# Fitting a minibinder to phosphinothricin acetyltransferase

A histidine, flanked on its helix by arginines, marked this site on an alphaproteobacterial phosphinothricin acetyltransferase. The target's N-terminal strand and a second helix lay nearby. All structures and outcomes here were computed predictions, not experimental measurements.

Target: MILRPPRPRDAAEITAIQSEGLATGHASFREMPLDWDSFHDGYPLAVVAEDQGIVVGWSALSATSTRDVYAGVGEVSTYVSARGQGRGLGRALLHRLVTESEAQGWWTLIAQIFPENVASLALHRACGFAPLGVRRGLGRMSYGPMSGTWRDVAFLERRSAVAGQ

Starting 72-residue binder: MLPEITLEEFRKNKHTIIKDFYKAMKEEFERRTGGKGTLKEFVEFFYEENKDILDLLEVSYEELEKIVKSES

Backbone model:
């Protein structure tokens, strides 16, 4: 198993892993997985886990605002394939992403998580994200098993002790 | 530039990684228990919440217990 930056040749596996997560109805309001160009352009920092030549998970960080005062505030997304689950890869990926984000000067990370996604809540808490609250009925699902349902969104935050000091 | 790391290199940093998880888990445990939990209960909580990553790092329950005691 190797932790490394994504490469263009990973595109199909990155998309497939995101599609698996989206199909649960508990990953994101996003209906469609990202293609490579959208992934590359939207995520200035990302990590993949490669196991025996196969990408089995990824974690990535996007900017939350175009305003310079929030330049160091990022939002994280983590996806692990069914093949990669139960092996500690989510925690390894997110821990690696957090470490690298601090080295690059990201001083605050946020996560927006459906409360039904208990595994994701546990993952983020283990990686130092604190729950700030739940935004009730924030948006309505447009796809999948939860289509038509108004969703609560748990909001979690990690303030770096080293970046932005 | 984000360096590529192997599983072996990841495991070499296990004490730093576990220390980061320790900080997060201690905060969560204190919140859940109102500051009234025992050290033994904390080690059990930490182990159960992070079993998969501890297995990846090749850290046994007994090794985790030693690390937690040295941090306490």
């Amino acid at each position: 198993m190797i932790l490394r930056p994504p490469r263009p040749r990973d595109a199909a596996e990155i998309t497939a892993i995101q599609s698996e997560g989206l199909a649960t109805g508990h990953a994101s309001f996003r209906e469609m997985p990202l293609d490579w160009d959208s992934f590359h352009d939207g995520y200035p920092l990302a990590v993949v886990a490669e196991d025996q030549g196969i990408v089995v998970g990824w974690s990535a960080l996007s900017a939350t605002s175009t305003r310079d005062v929030y330049a160091g505030v990022g939002e994280v997304s983590t996806y692990v394939s069914a093949r990669g689950q139960g092996r500690g890869l989510g925690r390894a990926l997110l821990h690696r992403l957090v470490t690298e984000s601090e080295a690059q000067g990201w001083w605050t990370l946020i996560a927006q998580i459906f409360p039904e996604n208990v595994a994701s809540l546990a993952l983020h808490r283990a990686c130092g994200f604190a729950p700030l609250g739940v935004r009730r009925g924030l948006g309505r699902m447009s796809y999948g098993p939860m289509s038509g349902t108004w969703r609560d969104v748990a909001f979690l935050e990690r303030r770096s002790a080293v970046a932005g000091q | 530039m984000l360096p590529e790391i192997t599983l072996e290199e990841f495991r070499k940093n296990k004490h730093t990684i576990i220390k980061d998880f320790y900080k997060a888990m201690k905060e969560e445990f204190e919140r859940r228990t109102g500051g009234k939990g025992t050290l033994k209960e904390f080690v059990e909580f930490f182990y159960e919440e992070n079993k998969d990553i501890l297995d990846l790092l090749e850290v046994s329950y007994e090794e985790l217990e030693k690390i937690v005691k040295s941090e306490s």

The binder's N-terminal loop paired with the target's first strand. Its first helix crossed the target's His95 and Ala126, and its second passed the target's Arg91. Below, edited residues are always the binder's, and the residues they touched are the target's.

## Design 1

Arginine went in place of Ala24, lysine in place of Arg32 and asparagine in place of Asp52. Ala24 had touched Ala126, Arg32 neighboured Arg125, and Asp52 lay against Gly86 and Arg87. In predicted binding, the starting design held a large advantage. Arg24 only grazed Arg125, and binder Glu28 lost its salt bridge there, perhaps through crowding or charge repulsion.

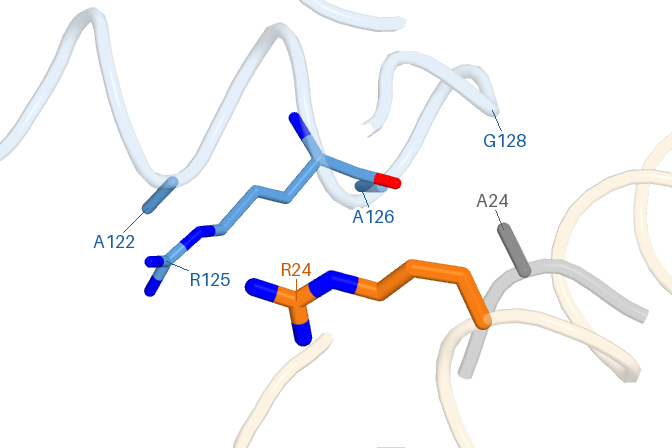
Arginine (orange) in place of Ala24 (gray), with target Arg125 and Ala126 in blue. Dashes in these pictures mark polar contacts in a single prediction; some don't hold up in repeat predictions, and the text doesn't count them.

## Design 2

This design had lysine in place of Leu2, valine in place of Ile5 and leucine in place of Ile53. Leu2 had touched Pro5, Val47, Arg96 and Glu100; Ile5, Leu3 and Arg96; Ile53, Arg91 and Ala92. The binder was predicted to attach far less firmly. It found no reliable position, so contacts offered no explanation.

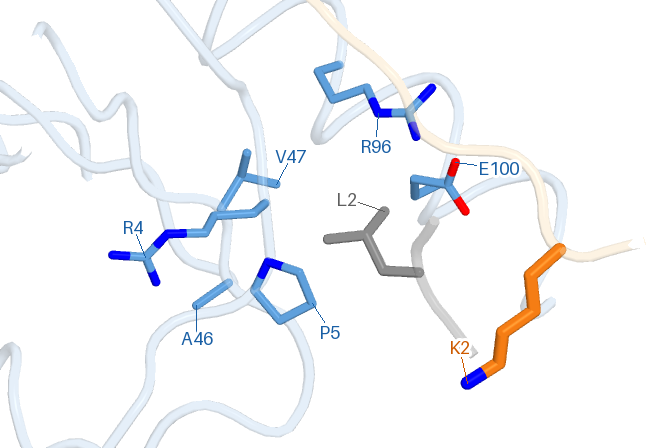
Lysine in place of Leu2, overlaid on the earlier pose near target Pro5 and Val47.

## Design 3

Threonine went in place of Pro3, whose backbone hydrogen-bonded to Arg96, and valine in place of Phe21, which sat among Arg91, His95, Ala126 and Cys127. According to the model, binding decreased sharply. Placement was uncertain, but valine was probably too short to span both target helices.

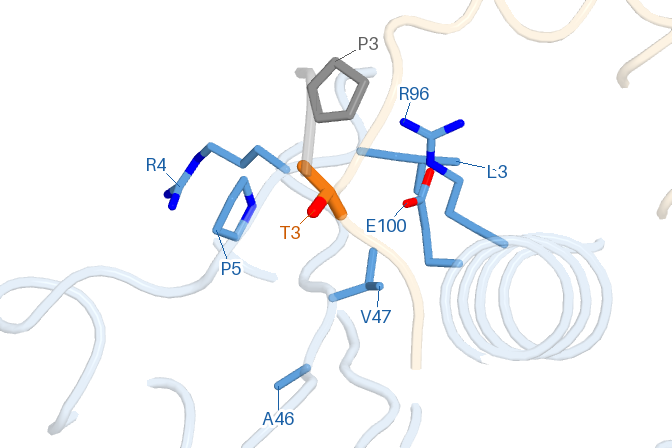
Threonine in place of Pro3, overlaid on the earlier pose near target Arg96.

## Design 4

Serine stood in place of Glu4, and methionine in place of Ala24, beside Ala126. Glu4 had touched Ile2 and Arg4 and formed a salt bridge with Arg7. The computed outcome was a strongly destabilized complex, without a settled arrangement. Either the lost charge or the added bulk could have been responsible.

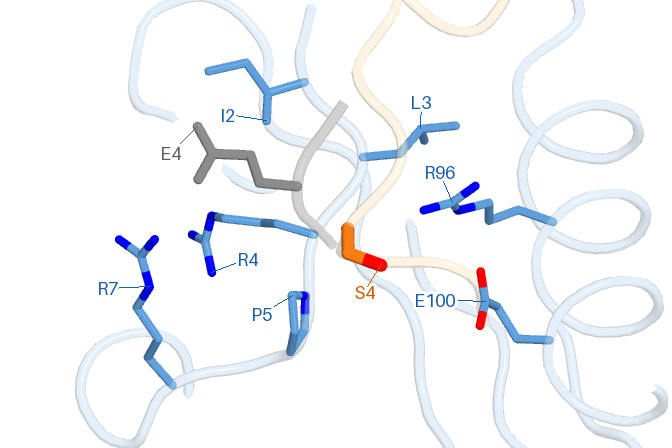
Serine in place of Glu4, overlaid on the earlier pose near target Arg4 and Arg7.

## Design 5

Arginine in place of Leu2 and tryptophan in place of Pro3 altered the loop where it met Pro5, Val47 and Arg96. When these were modelled, the complex was about as stable as before, and neither was kept. Arg2 merely brushed Arg96, while Trp3 covered Pro5, Leu45, Val47, Arg96 and Glu100. The ring apparently took over the leucine's job.

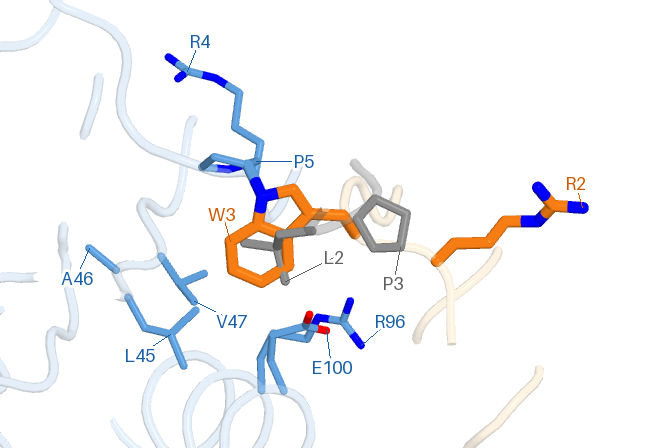
Tryptophan in place of Pro3 and arginine in place of Leu2, near target Pro5, Val47 and Arg96.

## Design 6

The first helix received valine in place of Ile17 and leucine in place of Phe21, both on His95, plus isoleucine in place of Arg32, near Arg125. The variant showed greatly reduced predicted binding and could not be placed confidently. Two smaller side chains may have left His95 poorly covered.

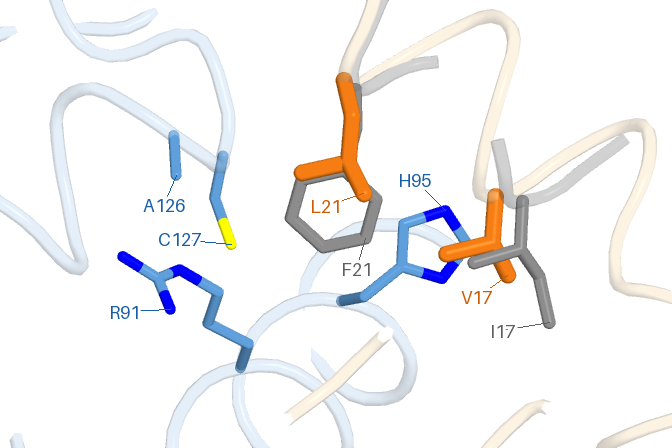
Leucine in place of Phe21 and valine in place of Ile17, near target Arg91 and His95.

## Design 7

Leucine went in place of Ala24, histidine in place of Arg31 and lysine in place of Leu56, positions facing Ala126, Arg125 and Met1 respectively. The predicted advantage lay heavily with the current lead, still the starting design. No dependable arrangement emerged, though a third setback involving a larger residue at position 24 suggested limited room there.

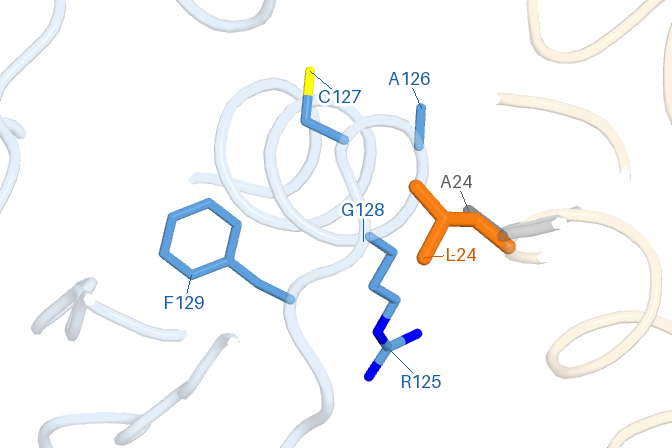
Leucine in place of Ala24, overlaid on the earlier pose near target Ala126.

## Design 8

Phenylalanine stood in place of Leu2, on Pro5 and Val47, and tryptophan in place of Phe21, on His95 and Ala126. Carrying both, the binder was expected to hold far less firmly. Its position was unresolved; tryptophan may have been too broad for the space between the target helices, but neither edit was isolated.

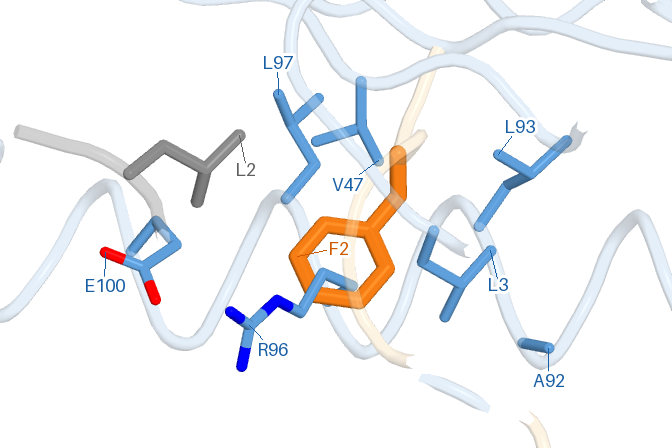
Phenylalanine in place of Leu2, overlaid on the earlier pose near target Val47 and Arg96.

## Design 9

The second helix took glutamate in place of Asp52, against Gly86 and Arg87, and phenylalanine in place of Leu56, against Met1. The model indicated a steep decrease in binding. Phe56 additionally reached Leu89 and Ala92, but Glu52 kept only Gly86, and binder Phe21 left Arg91. The larger residues perhaps disturbed neighbouring packing.

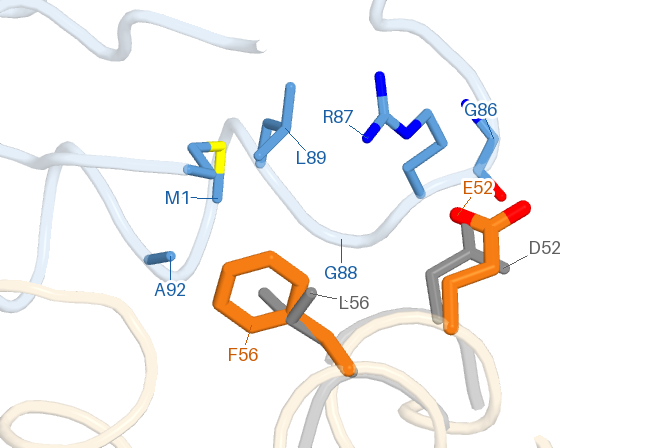
Phenylalanine in place of Leu56 and glutamate in place of Asp52, near target Met1, Gly86 and Leu89.

## Design 10

Tyrosine in place of Leu2, on Pro5 and Val47, accompanied phenylalanine in place of Leu56, on Met1. The predicted result was severe destabilization. Tyr2 hydrogen-bonded to the backbones of Arg4 and Ala46, yet binder Asp20, Phe21 and Asp52 lost packing against His95, Arg91 and Gly86 respectively. Phe21 had lost the same contact in design 9, casting suspicion on the shared Phe56.

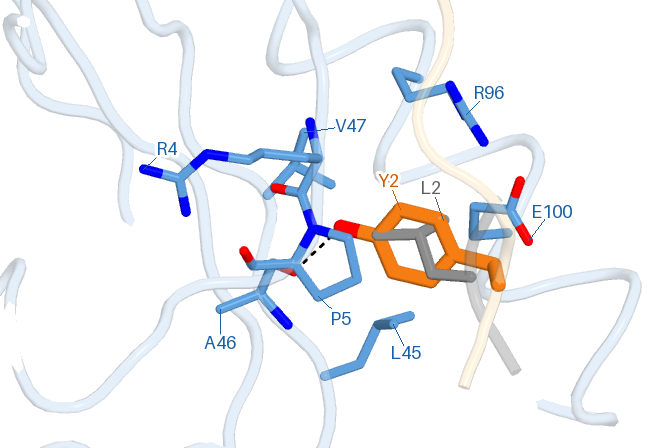
Tyrosine in place of Leu2, near target Arg4, Pro5 and Ala46.

## Design 11

Aspartate went in place of Glu4, lysine in place of Ile5 and histidine in place of Asn50. The first two had lain along Ile2, Leu3 and Arg4, while Asn50 hydrogen-bonded to Arg91. On modelling, the complex was greatly destabilized and its geometry uncertain. Lysine plausibly suited neither the nonpolar Leu3 nor the positive Arg96.

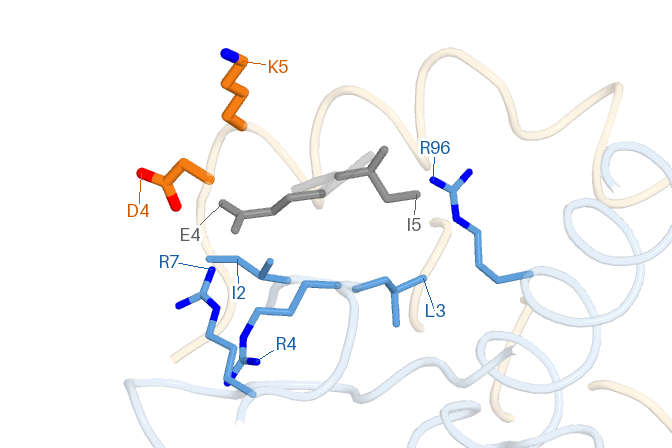
Lysine in place of Ile5 and aspartate in place of Glu4, overlaid on the earlier pose near target Leu3 and Arg96.

## Design 12

Phenylalanine in place of Leu2, on Pro5 and Val47, was paired with leucine in place of Ile53, on Arg91 and Ala92. The variant showed improved predicted binding and became the current lead. Phe2 gave up Arg96 but added Arg4, Leu45 and Ala46, whereas Leu53 retained only Arg91. The ring's wider reach seemed the likelier benefit, which also pointed to Trp21 as the trouble in design 8.

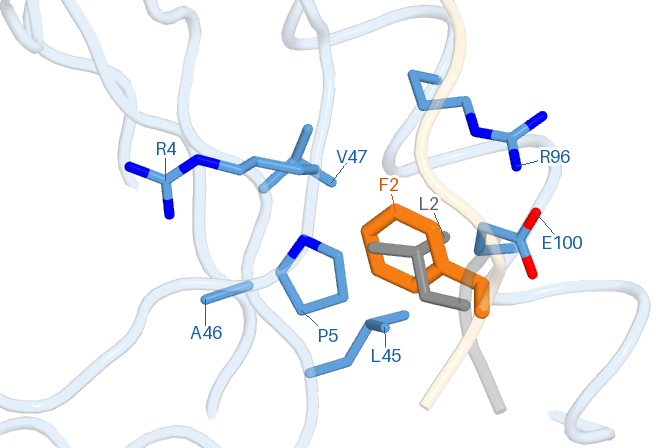
Phenylalanine in place of Leu2, near target Pro5, Leu45, Ala46 and Val47.

## Design 13

Isoleucine went in place of Phe2, on the Pro5 patch, with lysine in place of both Arg32, near Arg125, and Leu53, on Arg91. Predicted binding favoured the current lead by a wide margin. No trustworthy placement resulted; isoleucine may have covered too little, and Arg91 may have repelled Lys53.

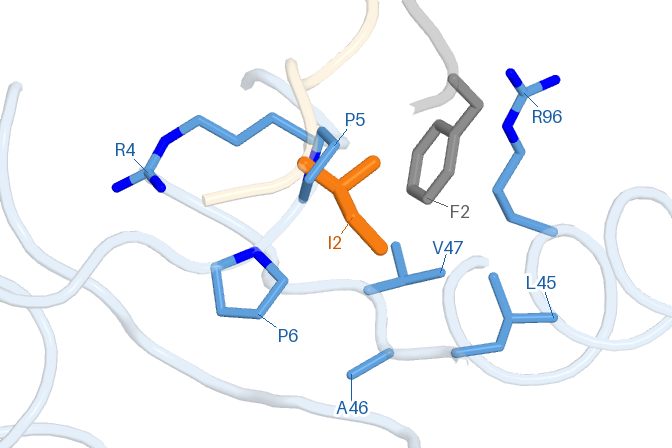
Isoleucine in place of Phe2, overlaid on the earlier pose near target Pro5 and Leu45.

## Design 14

Leucine stood in place of Glu28, methionine in place of Leu53 and glutamate in place of Leu56. Glu28 had by now only skimmed Arg125, while the leucines touched Arg91 and Met1. This binder was predicted to attach much more weakly, with no clear position. A charge against the nonpolar Met1 was one plausible cost.

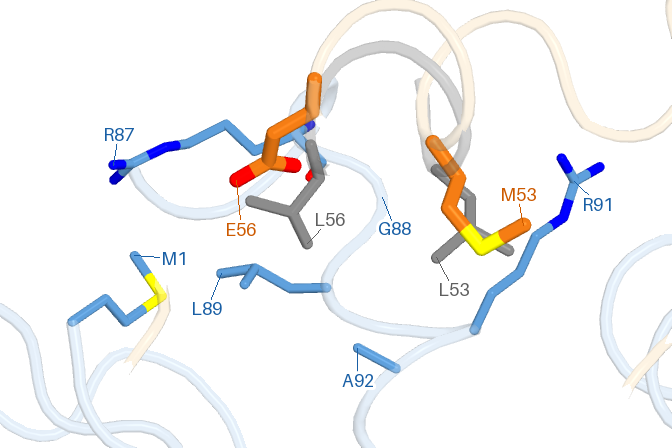
Glutamate in place of Leu56 and methionine in place of Leu53, near target Met1 and Arg91.

## Design 15

Methionine went in place of Phe10, which touched Leu3 and Ala92, and aspartate in place of both Glu28, grazing Arg125, and Asn50, hydrogen-bonded to Arg91. According to the model, binding increased, and all three edits were carried forward. Asp28 formed a salt bridge with Arg125, as did Asp50 with Arg91. Met10 kept Leu3, and binder Arg31 reached Ala130 and Pro131. Charge pairing may have helped, though no edit could be credited alone.

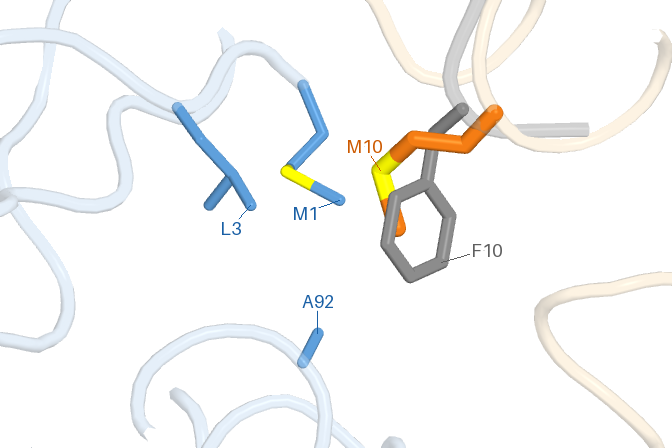
Methionine in place of Phe10, near target Met1, Leu3 and Ala92.

## Design 16

Serine went in place of both Phe2, on the Pro5 patch, and Asp52, on Gly86 and Arg87. The computed outcome was a far less stable complex. Neither serine held a lasting contact, the binder shifted, and its Asp28 parted from Arg125. Serine was probably too small to preserve the packing at one or both positions.

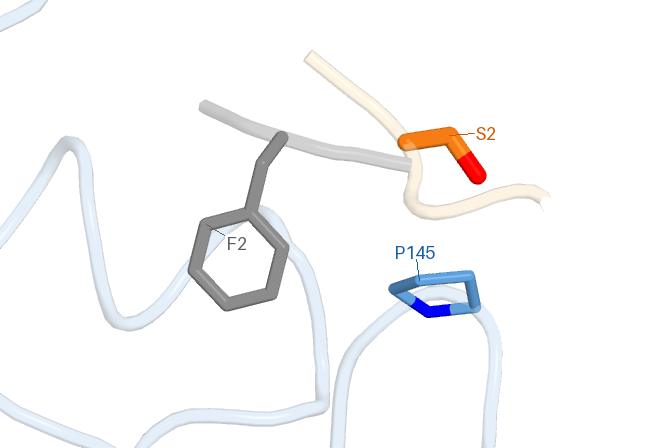
Serine in place of Phe2, with the old binder overlaid on the new pose and target Pro145 drawn.

## Design 17

Leucine stood in place of Ile5, which touched Arg96 and paired backbones with Leu3, and alanine in place of Arg31, on Ala130 and Pro131. When modelled, the complex's stability was essentially unaffected, and the current lead stayed. Leu5 kept the backbone bond and added packing against Leu3, while Ala31 just brushed Arg125. Either both edits mattered little or they cancelled.

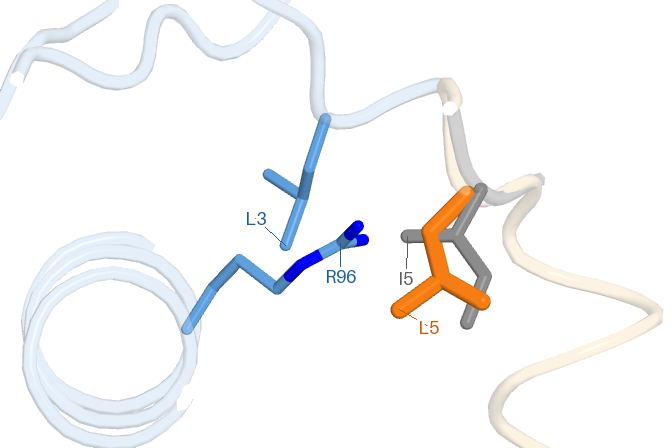
Leucine in place of Ile5, near target Leu3 and Arg96.

## Design 18

Leucine in place of Ile5, beside Leu3, came with tyrosine in place of both Phe21, on His95, and Leu56, on Met1. The variant showed sharply reduced predicted binding and no well-defined placement. Since Leu5 had been tolerated in design 17, the larger, more polar tyrosines were the likelier cause.

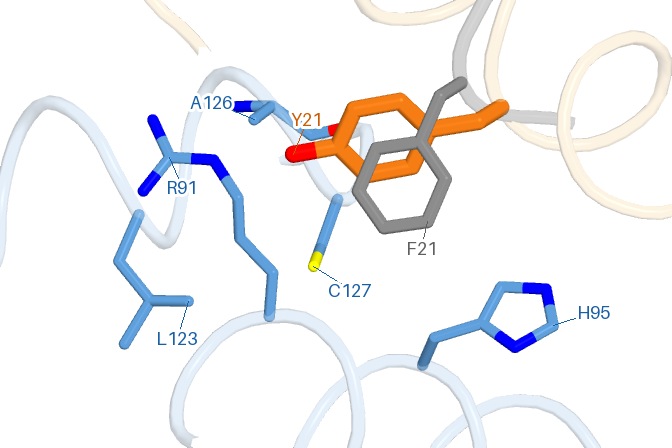
Tyrosine in place of Phe21, overlaid on the earlier pose near target His95 and Cys127.

## Design 19

Glycine went in place of Ala24, on Ala126, and asparagine in place of Asp50, the salt-bridge partner of Arg91. Predicted binding tied with the current lead, which was retained. Gly24 lightly touched Arg125, Ala126 and Gly128, Asn50 hydrogen-bonded to Arg91, and binder Glu4 regained its salt bridge with Arg7. The charge at position 50 therefore seemed dispensable, at least in this combination.

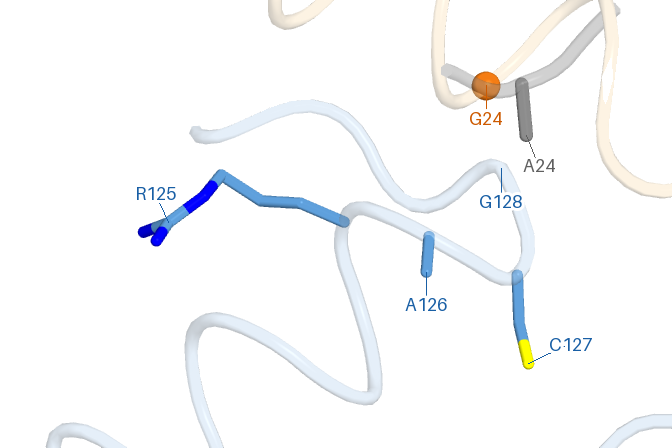
Glycine in place of Ala24, near target Arg125, Ala126 and Gly128.

## What the target wanted

Design 15 was the best overall, with far better predicted binding than the start. It carried Phe2, Met10, Asp28, Asp50 and Leu53.

Final binder: MFPEITLEEMRKNKHTIIKDFYKAMKEDFERRTGGKGTLKEFVEFFYEEDKDLLDLLEVSYEELEKIVKSES

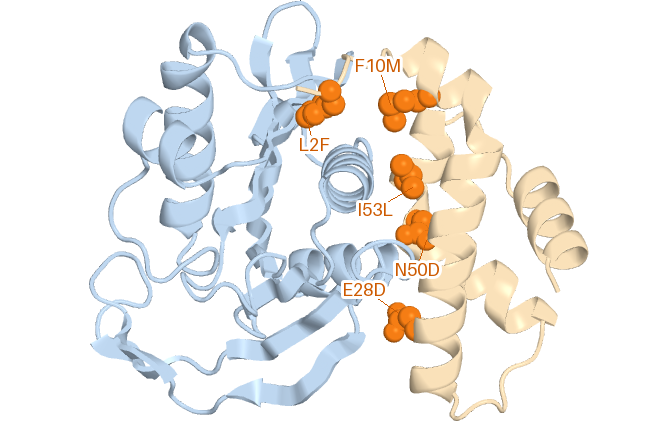
The final complex, with the target pale blue, the binder pale orange and side chains differing from the start as orange spheres.

The predictions favoured a large nonpolar side chain over the target's Pro5, Leu45 and Val47, best supplied by binder Phe2. The backbones of binder residues 5 and 7 paired with target Leu3 and Met1, and either isoleucine or leucine served at position 5. At the centre, the best designs kept binder Ile17, Asp20 and Phe21 around target His95, with a tiny residue at position 24 facing Ala126.

Binder Met10, Leu53 and Leu56 supplied nonpolar packing against target Leu3, Arg91 and Met1. The target's arginines appeared to suit acidic or hydrogen-bonding partners: aspartate at binder positions 28 and 52, and aspartate or asparagine at 50.

The predictions disfavoured every design that replaced binder Phe21, Asp52 or Leu56, enlarged Ala24, or put lysine at a nonpolar contact. Because edits always came in groups, these were patterns rather than single-residue rules. Extra local contacts did not improve predicted binding when the central packing loosened with them.